Client: The target is the RNA polymerase alpha subunit C-terminal domain-containing protein from Bosea: MPHRLPRVARNVLLHGRYAHVGGRSLKQRGQKLSEIAAAYSLGELLEEPGIGLTRAREIEAWLNLQGLGLRPAVPIAMTASAPANLGG

The starting nanobody, numbered sequentially, is: QVQLVESGGGLVQAGGSLRLSCAASGSISGVEFMGWYRQAPGKQRELVAAIVRSGRTNYADSVKGRFTISRDNAKNTVYLQMNSLKPGDTAVYYCNLDLVRRGQDLEYWGQGTQVTVSS

Folding the sequences together gives this model.
């Protein structure tokens, strides 16, 4: 039940790529951890040191409990087979 | 627009190996995320292996040490080497990639390839 973030995940959010979304101070960032986390795509989270699939899922689950999610992606039509070369 | 084609699935006995391929219709060198997901009947789809732009790889605990994701940018192809297969690995496996264009994340999926592991 991920109602609290583990220390590693919290430290990544406070100091990582989107930490500035929470403000300039660690206190401000600590009050906006969900906004910081929601700025990430899954791929960006996995680029952060110490964040593997387990921790990324924990962060996403924690956001989902708050009615939030990672930065959304627009689905492009799924494809069934390789097309001809798209260069044209 | 990128299209993804998976191949390499099939029926295999427990302990066997399979290599899945995901061929992309365009360059994957700038792609932010490429992953293999699987979905067994009645279960939620789960991410089992990922490779990110930097080349870092990540695996679900259930497959770590048995599965290896890799990419070949010259062939625009992502691979999943699956060793020591277990009946619990039975699922449809989907290739997925994300690319960022003009500040927007675009998500592409293949149609899936069935992997069946018999006991």
């Amino acid at each position: 039940m991920p109602h609290r973030l583990p220390r590693v995940a919290r430290n990544v959010l406070l100091h990582g790529r989107y930490a500035h979304v929470g403000g300039r101070s660690l206190k401000q960032r600590g009050q906006k951890l969900s906004e910081i986390a929601a700025a990430y795509s899954l791929g960006e989270l996995l680029e952060e040191p110490g964040i593997g699939l387990t921790r990324a899922r924990e962060i996403e689950a924690w956001l989902n409990l708050q009615g939030l999610g990672l930065r959304p992606a627009v689905p492009i039509a799924m494809t069934a087979s390789a097309p001809a070369n798209l260069g044209g | 627009q990128v299209q993804l084609v998976e191949s390499g699935g099939g029926l295999v006995q427990a302990g066997g190996s399979l290599r899945l391929s995901c061929a992309a219709s365009g360059s994957i060198s700038g792609v932010e995320f490429m992953g293999w997901y699987r979905q067994a009947p009645g279960k939620q789809r789960e991410l089992v292996a990922a490779i990110v732009r930097s080349g870092r790889t990540n695996y679900a605990d259930s497959v770590k040490g048995r599965f290896t994701i890799s990419r070949d940018n010259a062939k625009n192809t992502v691979y999943l080497q699956m060793n020591s297969l277990k009946p619990g690995d039975t699922a449809v496996y989907y290739c997925n990639l994300d690319l960022v264009r003009r500040g927007q994340d675009l998500e592409y999926w293949g149609q899936g390839t069935q992997v069946t592991v018999s006991s």

Consultant: None of these binders has been made or tested, so structures and binding effects alike are predictions.

Client: The binder's Arg53, in CDR2, hydrogen-bonds through its backbone to target Glu47. Does Arg53Lys bind more tightly?

Consultant: No, just as tightly, by prediction. Lysine keeps that bond, which needs no particular side chain.

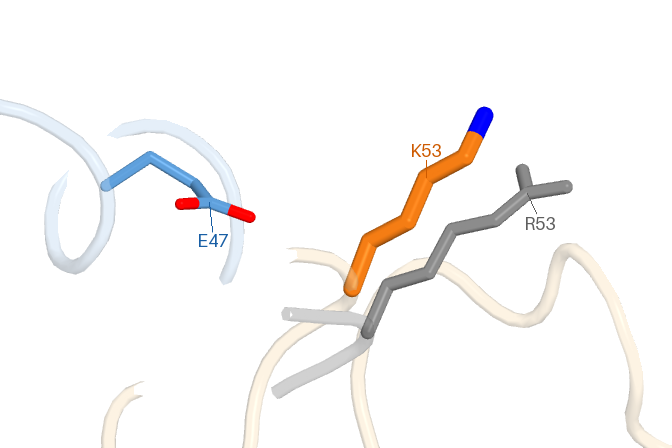
Arg53Lys beside target Glu47, with the old side chain gray, the new one orange and target residues blue. Throughout, dashed lines are the polar contacts of just the one model drawn; only those that persist from model to model count as bonds in the text.

Client: Neighboring Ser54 bonds to target Glu47 through both backbone and side chain. Is Ser54Asn an improvement?

Consultant: No, it's a predicted step backward, with no reliable docking arrangement. Serine's short hydroxyl may fit that carboxylate where a longer amide cannot.

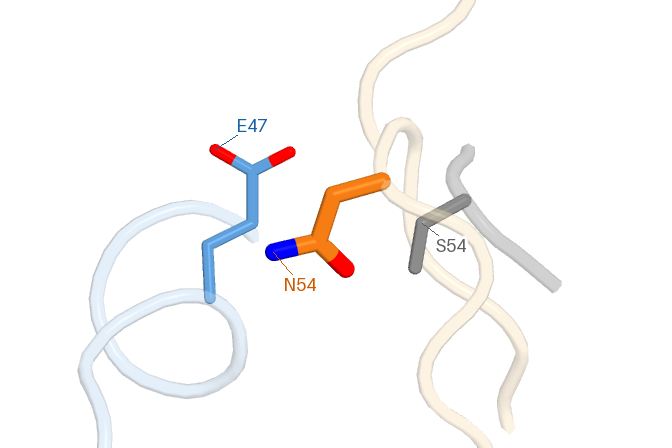
Ser54Asn near target Glu47.

Client: Is Arg53Met/Asp105Ser likely to hurt? Besides Arg53's backbone bond, that involves CDR3's Asp105, which salt-bridges target Arg71, contacts Ala73 and pairs backbones with Val74.

Consultant: No, predicted binding stays about the same. The salt bridge goes, but the other contacts persist. The binder shifts and its Glu32 hydrogen-bonds to target Ser41, possibly compensating.

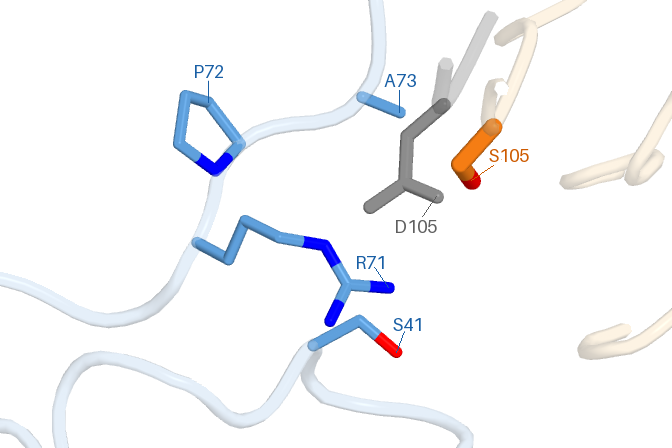
Asp105Ser with target Ser41, Arg71, Pro72 and Ala73.

Client: In the parent, CDR1's Glu32 has no stable target contact. Is binding worse or better with Glu32Leu?

Consultant: Far better, as modelled, and this becomes the parent. Leucine only grazes target Ser41, Gly43, Glu44 and Arg71, while binder Asn58 loses target Leu46. Contacts hardly explain the gain; removing a negative charge near Glu44 may.

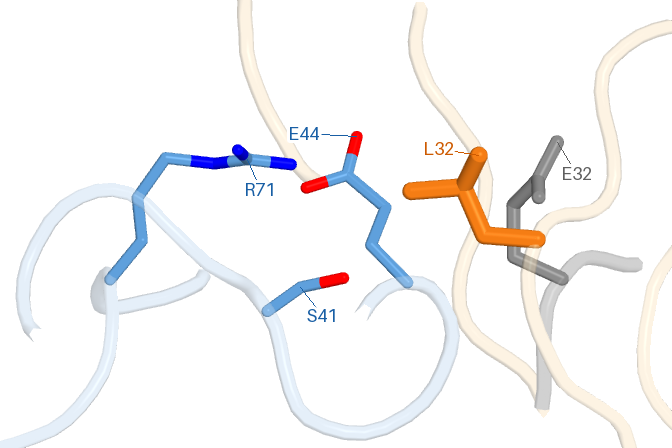
Glu32Leu with target Ser41, Glu44 and Arg71.

Client: In CDR3, Glu107 pairs backbones with target Val74 and Ile76, and Tyr108 rests against Ile76. Does Glu107Gly/Tyr108Gly enhance affinity?

Consultant: No, predicted affinity is greatly diminished, and no convincing complex emerges. Two glycines probably loosen the paired strand while removing the ring's packing, though their effects can't be separated.

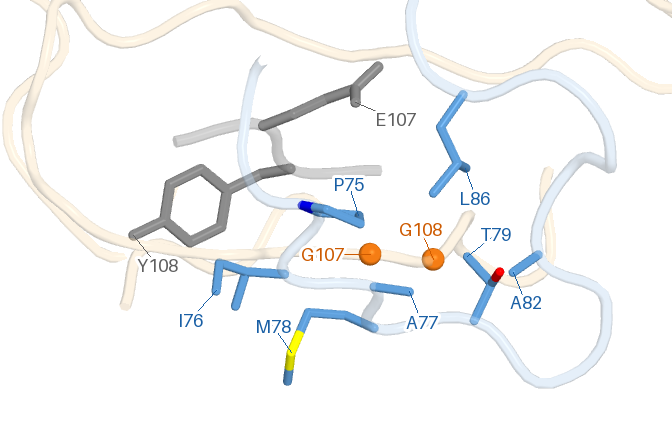
Glu107Gly/Tyr108Gly overlaid on the parent's pose, along target Pro75 to Thr79.

Client: Would Val100Arg/Glu107Ser disrupt binding? Val100, also in CDR3, lacks a consistent contact, while Glu107 makes that backbone pairing.

Consultant: No, it enhances predicted binding, and both swaps carry forward. Arg100 salt-bridges target Glu44 and lies against Arg71 despite their like charges. Ser107 keeps the pairing, and binder Asn58 regains target Leu46. The bridge plausibly helps, but neither swap is seen alone.

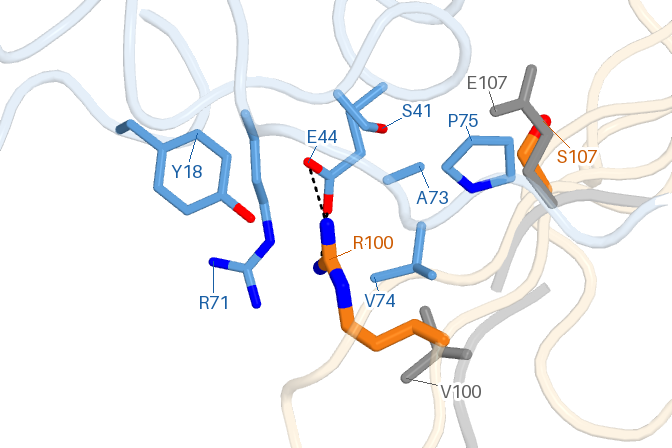
Val100Arg/Glu107Ser with target Glu44, Arg71, Val74 and Pro75.

Client: CDR2's Val52 sits against target Gly43, Leu46 and Glu47. Does Val52Thr bind more tightly than the parent?

Consultant: No, less tightly in the model. Threonine gains a hydrogen bond to Glu47 but loses Gly43. In this parent, a hydroxyl seems a poor trade for nonpolar packing.

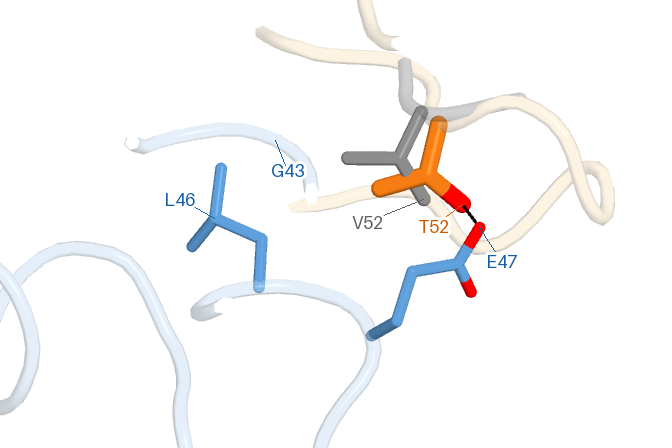
Val52Thr with target Gly43, Leu46 and Glu47.

Client: Is Val52Thr/Arg53Gly an improvement, changing both that valine and the arginine whose backbone holds target Glu47?

Consultant: No, it's another computed setback. Thr52 behaves as before, and Gly53 only brushes Glu47. Binder Arg56 now leans on Glu47, and Asn58 loses target Leu46. Glycine may slacken the loop, but threonine alone already costs something.

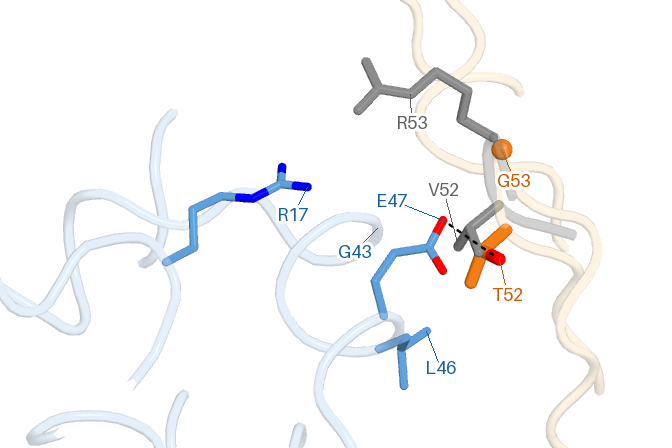
Val52Thr/Arg53Gly with target Gly43, Leu46 and Glu47.

Client: Arg56, in CDR2, hydrogen-bonds to the target backbone at Leu46, Glu47 and Glu48. Is Arg56Lys likely to hurt?

Consultant: No, the interaction is expected to stay the same. Lysine reaches the backbone of Leu46, Glu48 and Ile51, so either positive donor appears to suit these carbonyls.

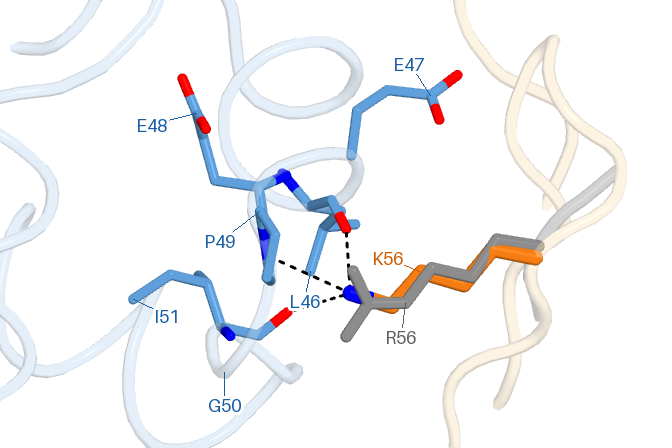
Arg56Lys beside target Leu46 to Ile51.

Client: Is binding worse or better with Arg56Glu, at that same backbone contact?

Consultant: Worse, the prediction says. Glutamate merely skims target Leu46 and Glu47, and binder Ser54 loses a hydrogen bond to Glu47. A carboxylate cannot donate to carbonyls, and the nearby target glutamates probably repel it.

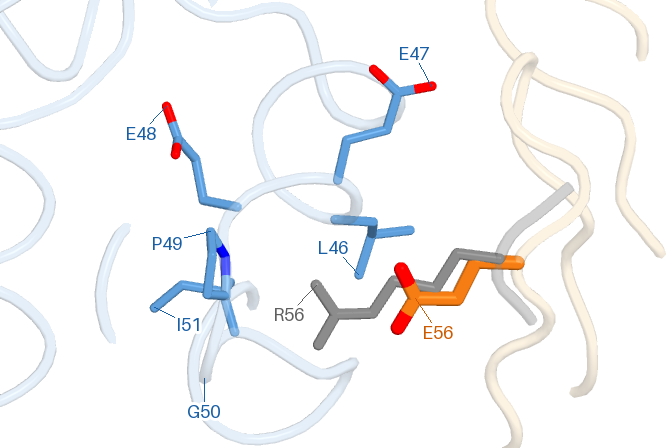
Arg56Glu beside target Leu46 to Ile51.

Client: CDR3's Leu106 lightly touches target Ala73 and Val74. Does Leu106Tyr enhance affinity?

Consultant: No, computed affinity is comparable. The ring settles against Val74 and Ile76, but fuller contact brings no evident benefit.

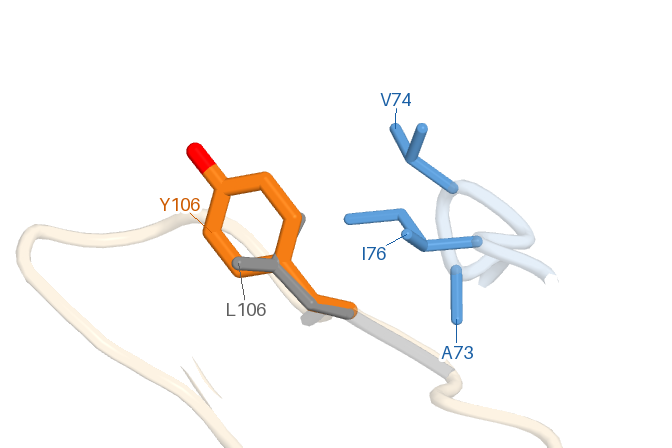
Leu106Tyr with target Ala73, Val74 and Ile76.

Client: Arg100 bridges to target Glu44 and lies against Arg71. Would Arg100Tyr disrupt binding?

Consultant: Yes, modelled binding weakens. Tyrosine finds no lasting contact, suggesting that arginine's charge and flexible reach matter here.

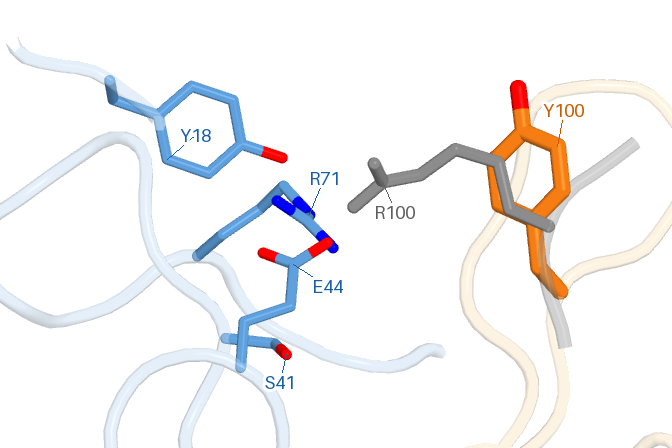
Arg100Tyr with target Tyr18, Ser41, Glu44 and Arg71.

Client: CDR1's Phe33 covers target Leu42, Gly43 and Leu46. Does Phe33Met bind more tightly?

Consultant: Yes, it's predicted to, and it becomes the parent. Methionine keeps Leu42 and Gly43 but drops Leu46, and binder Asn58 loses target Leu53. Fewer contacts don't explain a gain; perhaps a flexible chain fits this helix more comfortably.

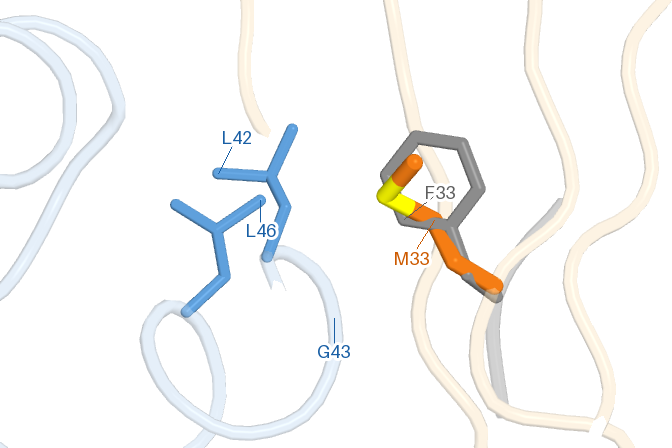
Phe33Met with target Leu42, Gly43 and Leu46.

Client: Val52 still contacts target Gly43, Leu46 and Glu47, and Leu106 now rests on Ile76. Is Val52Thr/Leu106Tyr an improvement?

Consultant: No, it's predicted to be on par. Threonine again trades Gly43 for a bond to Glu47, and tyrosine adds Val74. Threonine's earlier cost doesn't show, so it may depend on Met33 or Tyr106 being absent.

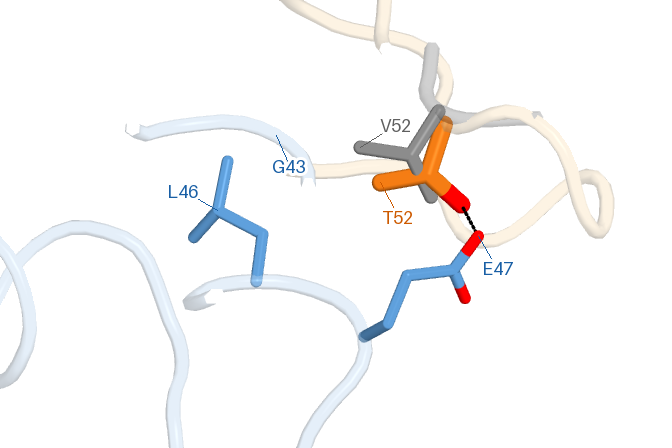
Val52Thr with target Gly43, Leu46 and Glu47.

Client: In this parent, Arg56 bonds to the target backbone at Leu46 and Glu48. Is Arg56Lys likely to hurt here?

Consultant: No, predicted binding holds steady. Lysine adds Ile51's backbone, while binder Asn58 and Tyr108 pick up target Leu53 and Met78, respectively. The two positive residues again look interchangeable.

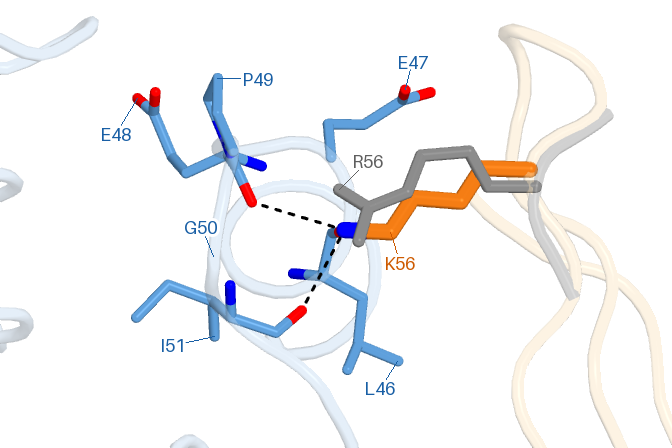
Arg56Lys along the target backbone from Leu46 to Ile51.

Client: CDR3's Arg102 has no regular target contact, and Leu106 meets target Ile76. Is binding worse or better with Arg102Glu/Leu106Tyr?

Consultant: Neither; it's essentially unchanged in the model. Glu102 also stays clear, probably why the charge reversal is tolerated. Tyr106 contacts Val74 and Ile76, and binder Asn58 bonds to target Leu53's backbone.

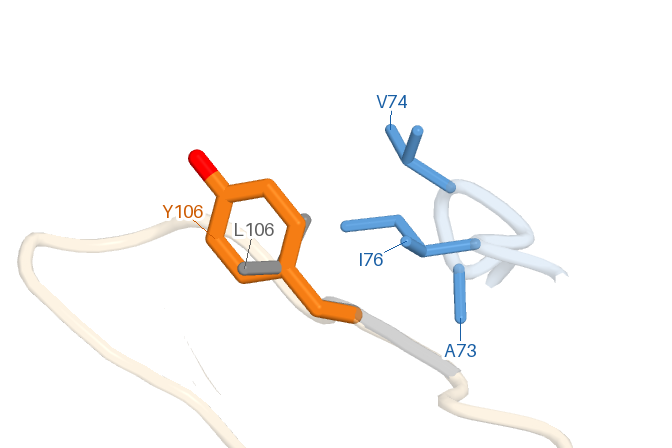
Leu106Tyr near target Ala73, Val74 and Ile76.

Client: Does Leu106Tyr alone, replacing that leucine on target Ile76, enhance affinity over this parent?

Consultant: No, expected affinity is comparable. Tyrosine again spans Val74 and Ile76, and binder Asn58 touches target Leu53. Leucine apparently supplies enough packing already.

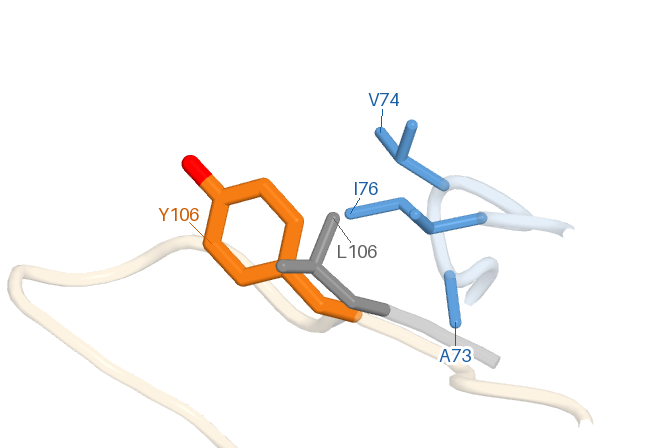
Leu106Tyr against target Ala73, Val74 and Ile76.

Client: Which design comes out best?

Consultant: The Glu32Leu/Phe33Met/Val100Arg/Glu107Ser mutant, predicted to bind far better than the start, with a confidently modelled interface: QVQLVESGGGLVQAGGSLRLSCAASGSISGVLMMGWYRQAPGKQRELVAAIVRSGRTNYADSVKGRFTISRDNAKNTVYLQMNSLKPGDTAVYYCNLDLRRRGQDLSYWGQGTQVTVSS

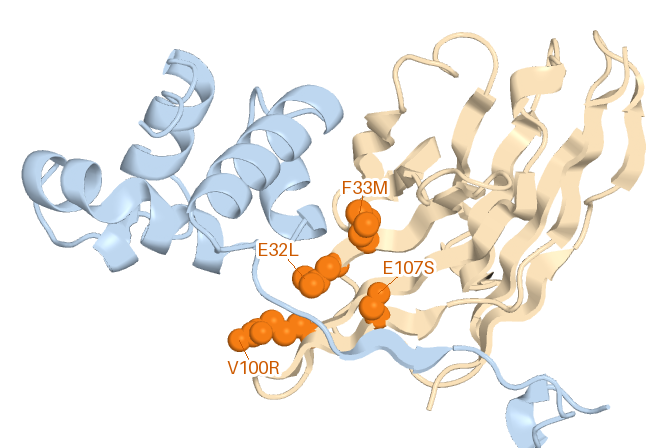
The final complex, with the target pale blue, the binder pale orange and the changed side chains as orange spheres.

Client: So what does this target want from a binder?

Consultant: The predictions favor gripping two regions. Around the target's Leu42 to Glu48, they favor leucine over glutamate at binder position 32, methionine over phenylalanine at 33, and valine as the safer choice at 52. Target Glu47 takes hydrogen bonds from Ser54 and the backbone of 53, where lysine also serves. Position 56 needs a positive donor, arginine or lysine, for the target's carbonyls.

Along the target's Val74 to Ile76, they favor backbone pairing through binder positions 105, 107 and 109, with serine acceptable at 107, leucine or tyrosine at 106, and Tyr108 against Ile76. Between the regions, arginine is preferred to tyrosine at 100. It lies against target Arg71, although its bridge to Glu44 is absent from the final model.

The predictions argue against acidic residues at 32 or 56, asparagine at 54, and paired glycines at 107 and 108. Extra contacts alone are no guarantee of better predicted binding.